Scientist: The target is the response regulator MprA: MPRILIIDDDETIRNVFQRFLTGKGFDVSVAPDGRKGLRVLDDEQVDLVVTDIMMPETDGLEVVMAIRGKGTDIPVIAMSGGMHAMPMDFLPMAKKFGACKVLYKPIELEDLLAAVQEAL

The starting binder is a nanobody: QVQLQESGGGLVQAGGSLRLSCAASGRPVSSAIMGWYRQAPGKERELVATIFRSGTTGYADSVRGRFTIARDNAKNTVYLQMNSLNPEDTAVYYCNAIYYNFPLKRATSYWGQGTQVTVSS

Computed backbone of the complex, before any changes:
Amino acid sequence: MPRILIIDDDETIRNVFQRFLTGKGFDVSVAPDGRKGLRVLDDEQVDLVVTDIMMPETDGLEVVMAIRGKGTDIPVIAMSGGMHAMPMDFLPMAKKFGACKVLYKPIELEDLLAAVQEAL
Amino acid sequence: QVQLQESGGGLVQAGGSLRLSCAASGRPVSSAIMGWYRQAPGKERELVATIFRSGTTGYADSVRGRFTIARDNAKNTVYLQMNSLNPEDTAVYYCNAIYYNFPLKRATSYWGQGTQVTVSS
């Protein structure tokens, strides 16, 4: 079964996404920050990463770059929050760092599933 | 409130070297994701190199091994050392800074005005 790594500092998001994707037949690992996420990538055979960008300890963009620097083909889906006045659009940035897709929060579960299925 | 000023561009022969500088004002470069981007005529702007708040660096494949990004926190400046230049490196080079506001869950991006690098064969 494909193994998906979810990296997000929000425990609710980790729990909801893990339960949803496990119910769809995936193996799901979670990490609360980028450093722990990168350790999971070293310790487990992960087929897809879904990572939040705005994390306090390790930037999600740093995670994307680290995966590309390992020379692996693991696809990465980035998650980004929207902003109002003077927002930064993370889509062009995440793709330039090597993410294959960006999802904007709040994320519908069916959109998450579609993105996961497309990336695998 | 953050201003980025690039310098160090110019004309250089293939095989040569240049060092670009990006002087920042308003906020520390150590608190940002700093990056260099480039745009050749008729092409999209592309990421060249980045240095994260942690000090970790990343590079585009086309420049890996030839370019080095560095940060000098005391001078509030980021550098791009460009070695072994070839004509395909000809572009306008832009400095970028991304600052996060974690309580507000916002990011703000700032760009310099760019500096021209021209590599002649």
């Amino acid at each position: 079964m494909p193994r998906i790594l979810i990296i997000d500092d929000d425990e609710t998001i980790r729990n909801v996404f893990q339960r949803f994707l496990t119910g769809k037949g995936f193996d799901v690992s979670v990490a609360p920050d980028g450093r722990k996420g990168l350790r999971v990538l070293d310790d487990e055979q992960v087929d897809l990463v879904v990572t939040d960008i705005m994390m306090p300890e390790t930037d999600g963009l740093e995670v994307v770059m680290a995966i590309r620097g390992k020379g692996t083909d693991i696809p990465v889906i980035a998650m980004s929050g929207g902003m109002h006045a003077m927002p930064m659009d993370f889509l062009p940035m995440a793709k330039k760092f090597g993410a294959c897709k960006v999802l904007y929060k709040p994320i519908e579960l069916e959109d998450l599933l579609a993105a996961v299925q497309e990336a695998l | 409130q953050v201003q980025l000023q690039e310098s160090g561009g110019g004309l250089v022969q293939a095989g040569g070297s240049l060092r670009l500088s990006c002087a920042a004002s308003g906020r520390p470069v150590s608190s940002a994701i700093m990056g260099w981007y480039r745009q050749a005529p008729g092409k999209e702007r592309e990421l060249v190199a980045t240095i994260f708040r942690s000090g970790t660096t990343g590079y585009a494949d086309s420049v890996r091994g030839r370019f080095t990004i560095a940060r000098d926190n005391a001078k509030n400046t980021v550098y791009l050392q460009m070695n072994s230049l070839n004509p395909e490196d000809t572009a306008v080079y832009y400095c970028n800074a991304i600052y996060y506001n974690f309580p507000l869950k916002r990011a703000t991006s700032y760009w310099g005005q760019g500096t021209q690098v021209t590599v002649s064969s």

Where do they meet?

Colleague: Every structure and effect here is predicted, and none is measured. Numbering is sequential along each chain. The nanobody covers a hydrophobic patch including the target's Met54, Phe90, Met93 and Phe97, beside its acidic Asp59 and Glu62.

Scientist: What happens with lysine in place of the binder's Ser54, tyrosine in place of Lys105 and tryptophan in place of Ala107?

Colleague: Predicted affinity falls. Ser54 in CDR2 hydrogen-bonds to target Glu62, and Ala107 in CDR3 rests against target Phe90. The variant has no reliable placement, leaving the cause unclear.

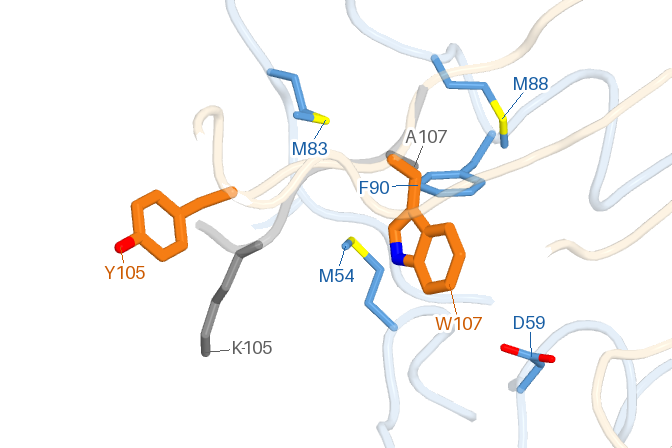
Substitutions to Trp107 and Tyr105 near target Met54 and Phe90, overlaid on the earlier pose, with old side chains gray, new ones orange and target residues blue. Each close-up shows one of several predicted models, with close polar atoms joined by dashes; the text goes by what most predictions agree on, which may be fewer bonds.

Scientist: And lysine in place of Phe52, with leucine in place of Lys105?

Colleague: That is a poorer predicted binder, so the start remains the baseline. Its pose is uncertain, but lysine may suit target Leu61, Met65 and Phe97 less than CDR2's aromatic ring does.

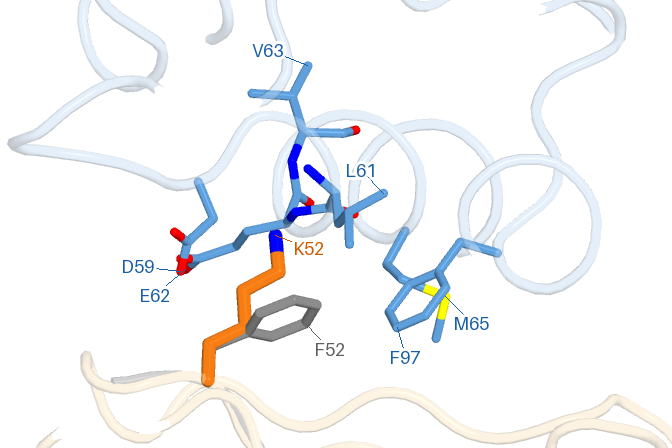
Lysine in place of Phe52, overlaid near target Leu61, Met65 and Phe97.

Scientist: What about histidine in place of Phe52, lysine in place of Arg53 and glycine in place of Thr56?

Colleague: The modelled interaction gets stronger, and this becomes the baseline. His52 keeps most of the ring's packing and adds a hydrogen bond to target Asp59, while Lys53 preserves the salt bridge there. CDR2 loses its hydrogen bonds to target Glu62, but Ile33 and Leu47 gain contact with target Met93. No substitution can be credited alone.

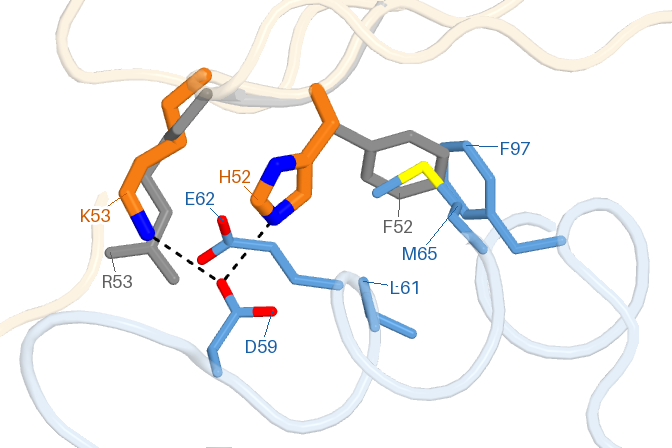
Substitutions to His52 and Lys53 near target Asp59 and Glu62, with the old binder overlaid.

Scientist: Proline in place of Ser54, and tyrosine in place of Phe102?

Colleague: Predicted affinity falls sharply, with no dependable pose. Proline may distort CDR2 beside target Glu62, or the added hydroxyl may disturb CDR3's fit against target Met54, Met55 and Pro56.

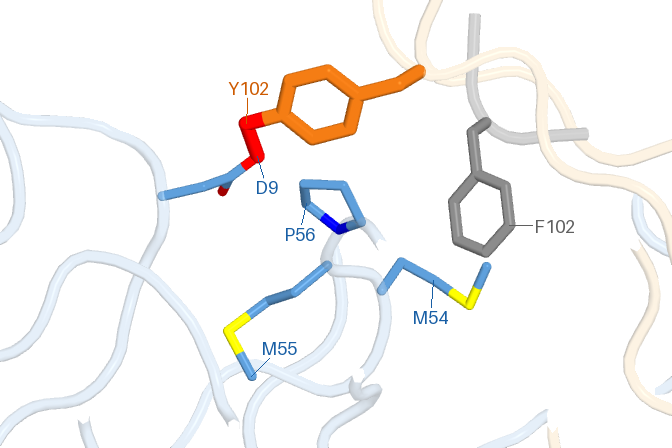
Tyrosine in place of Phe102, near target Met54, Met55 and Pro56.

Scientist: Tryptophan in place of Tyr59, and aspartate in place of Phe102?

Colleague: This step is predicted to be harmless, and the baseline stays. Either CDR2 ring only grazes target Lys96. Asp102 gives up the phenylalanine's packing, suggesting that contact is dispensable.

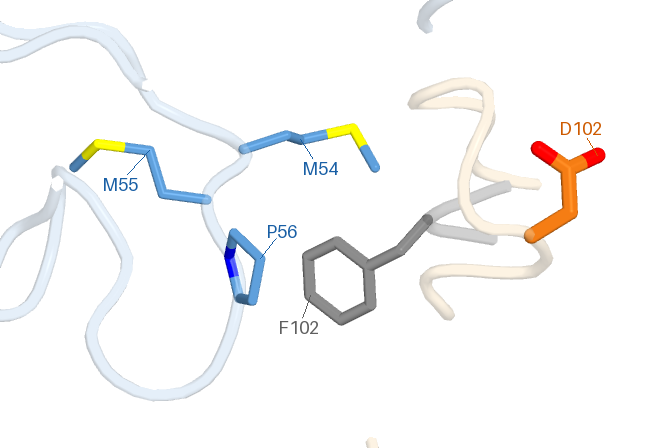
Aspartate in place of Phe102, with target Met54, Met55 and Pro56.

Scientist: How about arginine in place of Gly35 and leucine in place of Ile98?

Colleague: It is expected to be a much weaker binder. Gly35 in CDR1 lies near target Met93, which Ile98 in CDR3 contacts. Arginine may crowd this nonpolar spot, though the new arrangement is unresolved.

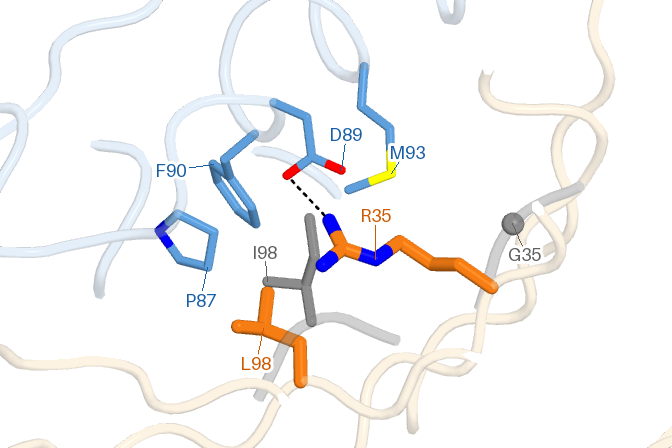
Substitutions to Leu98 and Arg35 near target Phe90 and Met93.

Scientist: Tryptophan in place of Asn96, and phenylalanine in place of Lys105?

Colleague: Predicted affinity is about level, so neither is kept. In CDR3, Trp96 gains packing against target Asp89 and Met93, while Phe105 forfeits a salt bridge to target Asp9. The effects may cancel.

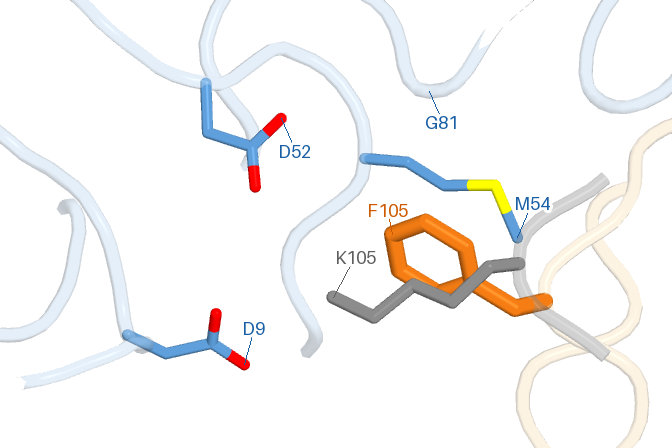
Phenylalanine in place of binder Lys105, near target Asp9, Asp52 and Met54.

Scientist: Phenylalanine in place of His52, tyrosine in place of Lys53 and proline in place of Gly58?

Colleague: Together they are predicted to be very harmful. No trustworthy pose emerges, but CDR2 loses the side chains that supply its hydrogen bond and salt bridge to target Asp59, a plausible cost.

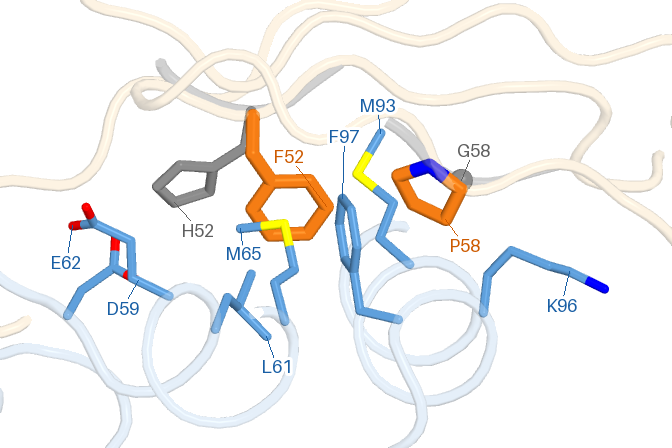
Substitutions to Phe52 and Pro58, overlaid near target Asp59 and Phe97.

Scientist: What of tyrosine in place of Gly35 and serine in place of Asn101?

Colleague: The modelled interaction gets much weaker. Tyr35 reaches target Met93, but Ile33 and Ile98 lose their hold on it, suggesting that added bulk displaces them. Ser101 loses only a glancing contact with target Met54.

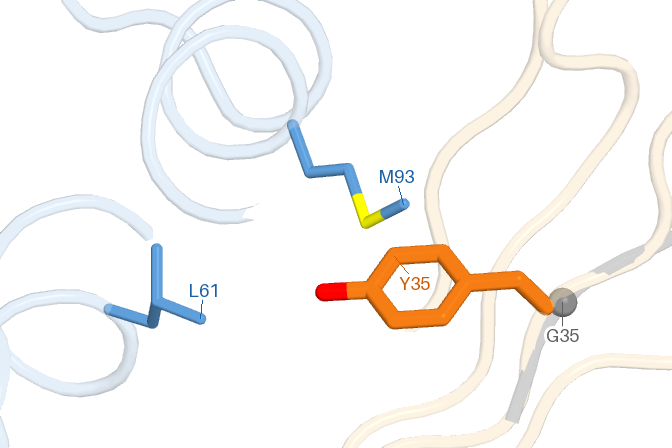
Tyrosine in place of Gly35, near target Leu61 and Met93.

Scientist: Valine in place of Ile98, and methionine in place of Phe102?

Colleague: Predicted affinity rises, and both join the baseline. The smaller Val98 keeps contact with target Met93, while Ala107 takes over against target Phe90. Flexible Met102 covers the same target residues as the ring, perhaps more comfortably, though the contacts don't clearly explain the gain.

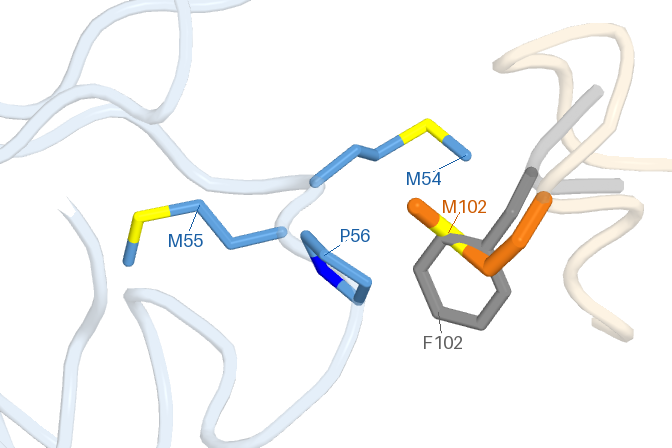
Methionine in place of Phe102, near target Met54, Met55 and Pro56.

Scientist: Phenylalanine in place of His52, with serine in place of Gly56?

Colleague: That makes a far poorer predicted binder, without a settled pose. Phenylalanine cannot hydrogen-bond to target Asp59, and serine adds bulk near target Met65 and Phe97. Either could matter.

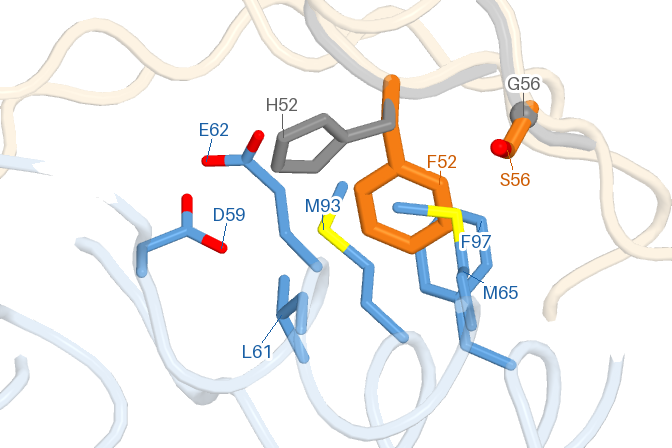
Substitutions to Phe52 and Ser56, overlaid near target Asp59, Met65 and Phe97.

Scientist: Arginine in place of Ile33, aspartate in place of Gly56 and asparagine in place of Ser109?

Colleague: Predicted affinity falls steeply. Ile33 in CDR1 leans on target Met93, and Ser109 on target Pro87. The variant's geometry is uncertain, but charges at binder positions 33 and 56 probably suit their nonpolar surroundings poorly.

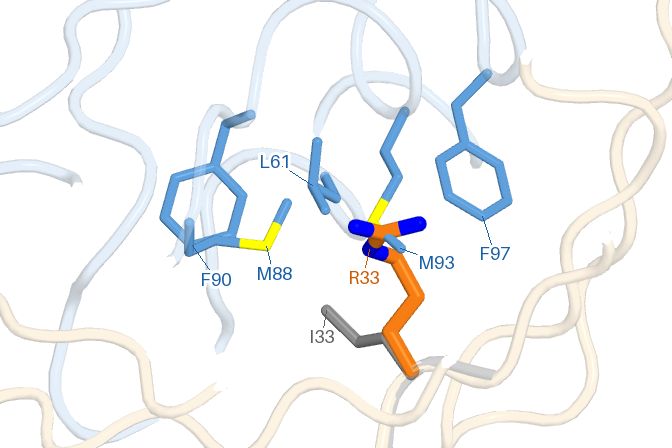
Arginine in place of Ile33, overlaid near target Phe90 and Met93.

Scientist: And arginine in place of Lys53, serine in place of Gly56 and phenylalanine in place of Met102?

Colleague: This step is predicted to be very harmful. Ser54 and Ser56 gain hydrogen bonds to target Glu62, but the salt bridge to target Asp59 goes, and Phe102 misses target Met54. Arginine makes that bridge in the starting design, so a shifted loop may be responsible.

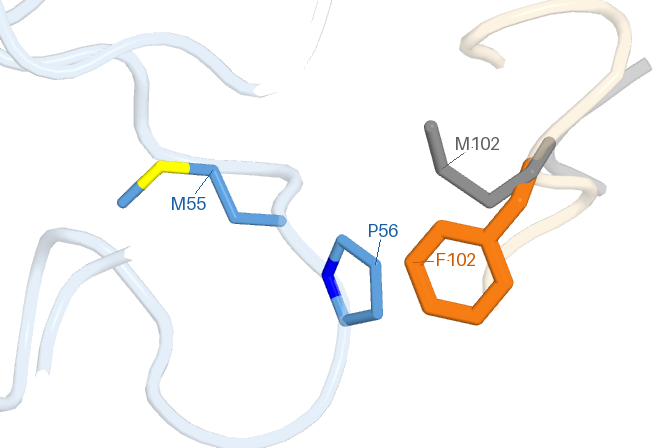
Phenylalanine in place of Met102 near target Met55 and Pro56, with the old binder overlaid.

Scientist: Glycine in place of Ile51, lysine in place of His52 and tryptophan in place of Ala107?

Colleague: A much weaker binder is expected, and its placement is unclear. Glycine may loosen CDR2, lysine removes the ring beside target Leu61, and tryptophan may crowd target Met88 and Phe90.

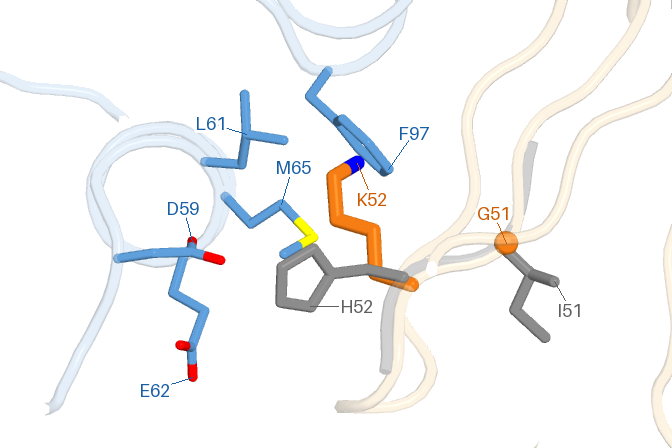
Substitutions to Lys52 and Gly51, overlaid near target Asp59, Leu61 and Phe97.

Scientist: Tyrosine in place of His52, and phenylalanine in place of Ser109?

Colleague: The modelled interaction gets far weaker. Tyrosine may be too long to reproduce histidine's bond to target Asp59, and phenylalanine too large beside target Pro87, but no reliable pose confirms either.

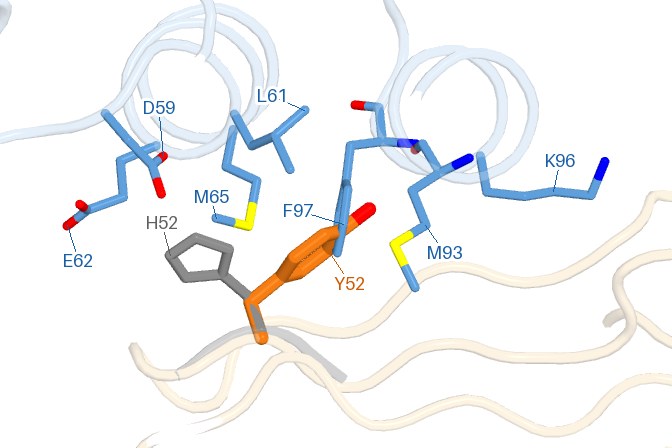
Tyrosine in place of His52, overlaid near target Asp59, Glu62 and Met65.

Scientist: Methionine in place of Tyr100, and valine in place of Arg106?

Colleague: The pair is predicted to be helpful and is kept. Met100 retains packing against target Met54, Asp59 and Phe90 without tyrosine's hydrogen bond. Arg106 only skims the target, whereas Val106 settles against its His84. Better nonpolar fit in CDR3 may explain the gain.

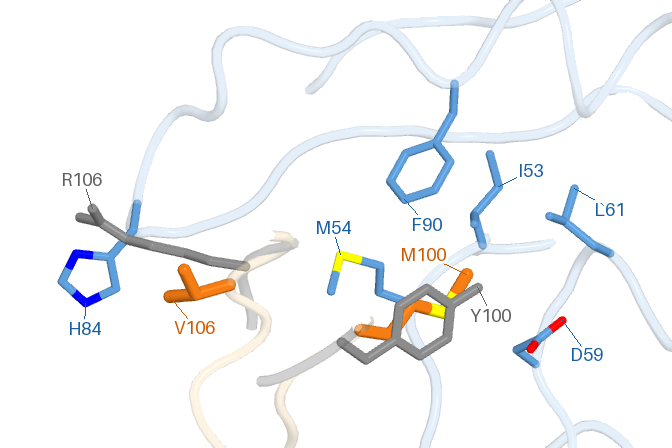
Substitutions to Met100 and Val106 near target Met54, His84 and Phe90.

Scientist: Which design is best overall?

Colleague: That one, a far better predicted binder than the start. It carries His52, Lys53, Gly56, Val98, Met100, Met102 and Val106: QVQLQESGGGLVQAGGSLRLSCAASGRPVSSAIMGWYRQAPGKERELVATIHKSGGTGYADSVRGRFTIARDNAKNTVYLQMNSLNPEDTAVYYCNAVYMNMPLKVATSYWGQGTQVTVSS

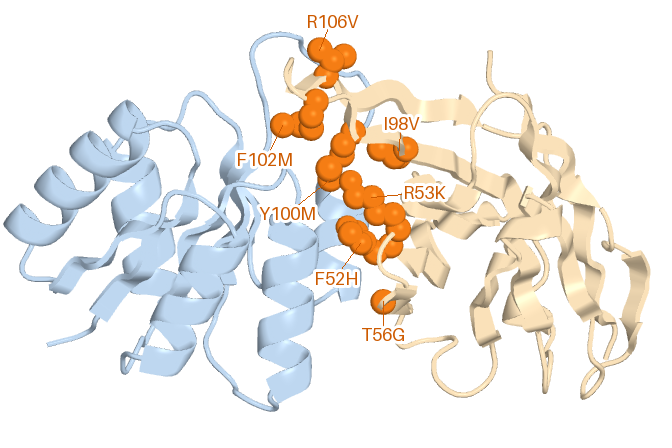
The final complex, with the target pale blue, the binder pale orange and side chains that differ from the start as orange spheres.

Scientist: So what does this target want?

Colleague: The predictions favor hydrophobic packing bordered by partners for the target's acids. In CDR2, His52 both packs and hydrogen-bonds, joining the positive Lys53 at target Asp59. Binder Lys105 pairs with target Asp9 and Asp52, though it appears replaceable.

Ile33, Leu47 and Val98 supply aliphatic contact with target Met93. Flexible Met100 and Met102 cover the area around target Met54, Val106 meets target His84, and small Ala107 fits against target Phe90.

The predictions disfavor variants with bulk at binder position 35, charge at 33, serine or aspartate at 56, tryptophan at 107, proline in CDR2 or replacements for His52. These substitutions all come in combinations, so each individual preference remains an inference.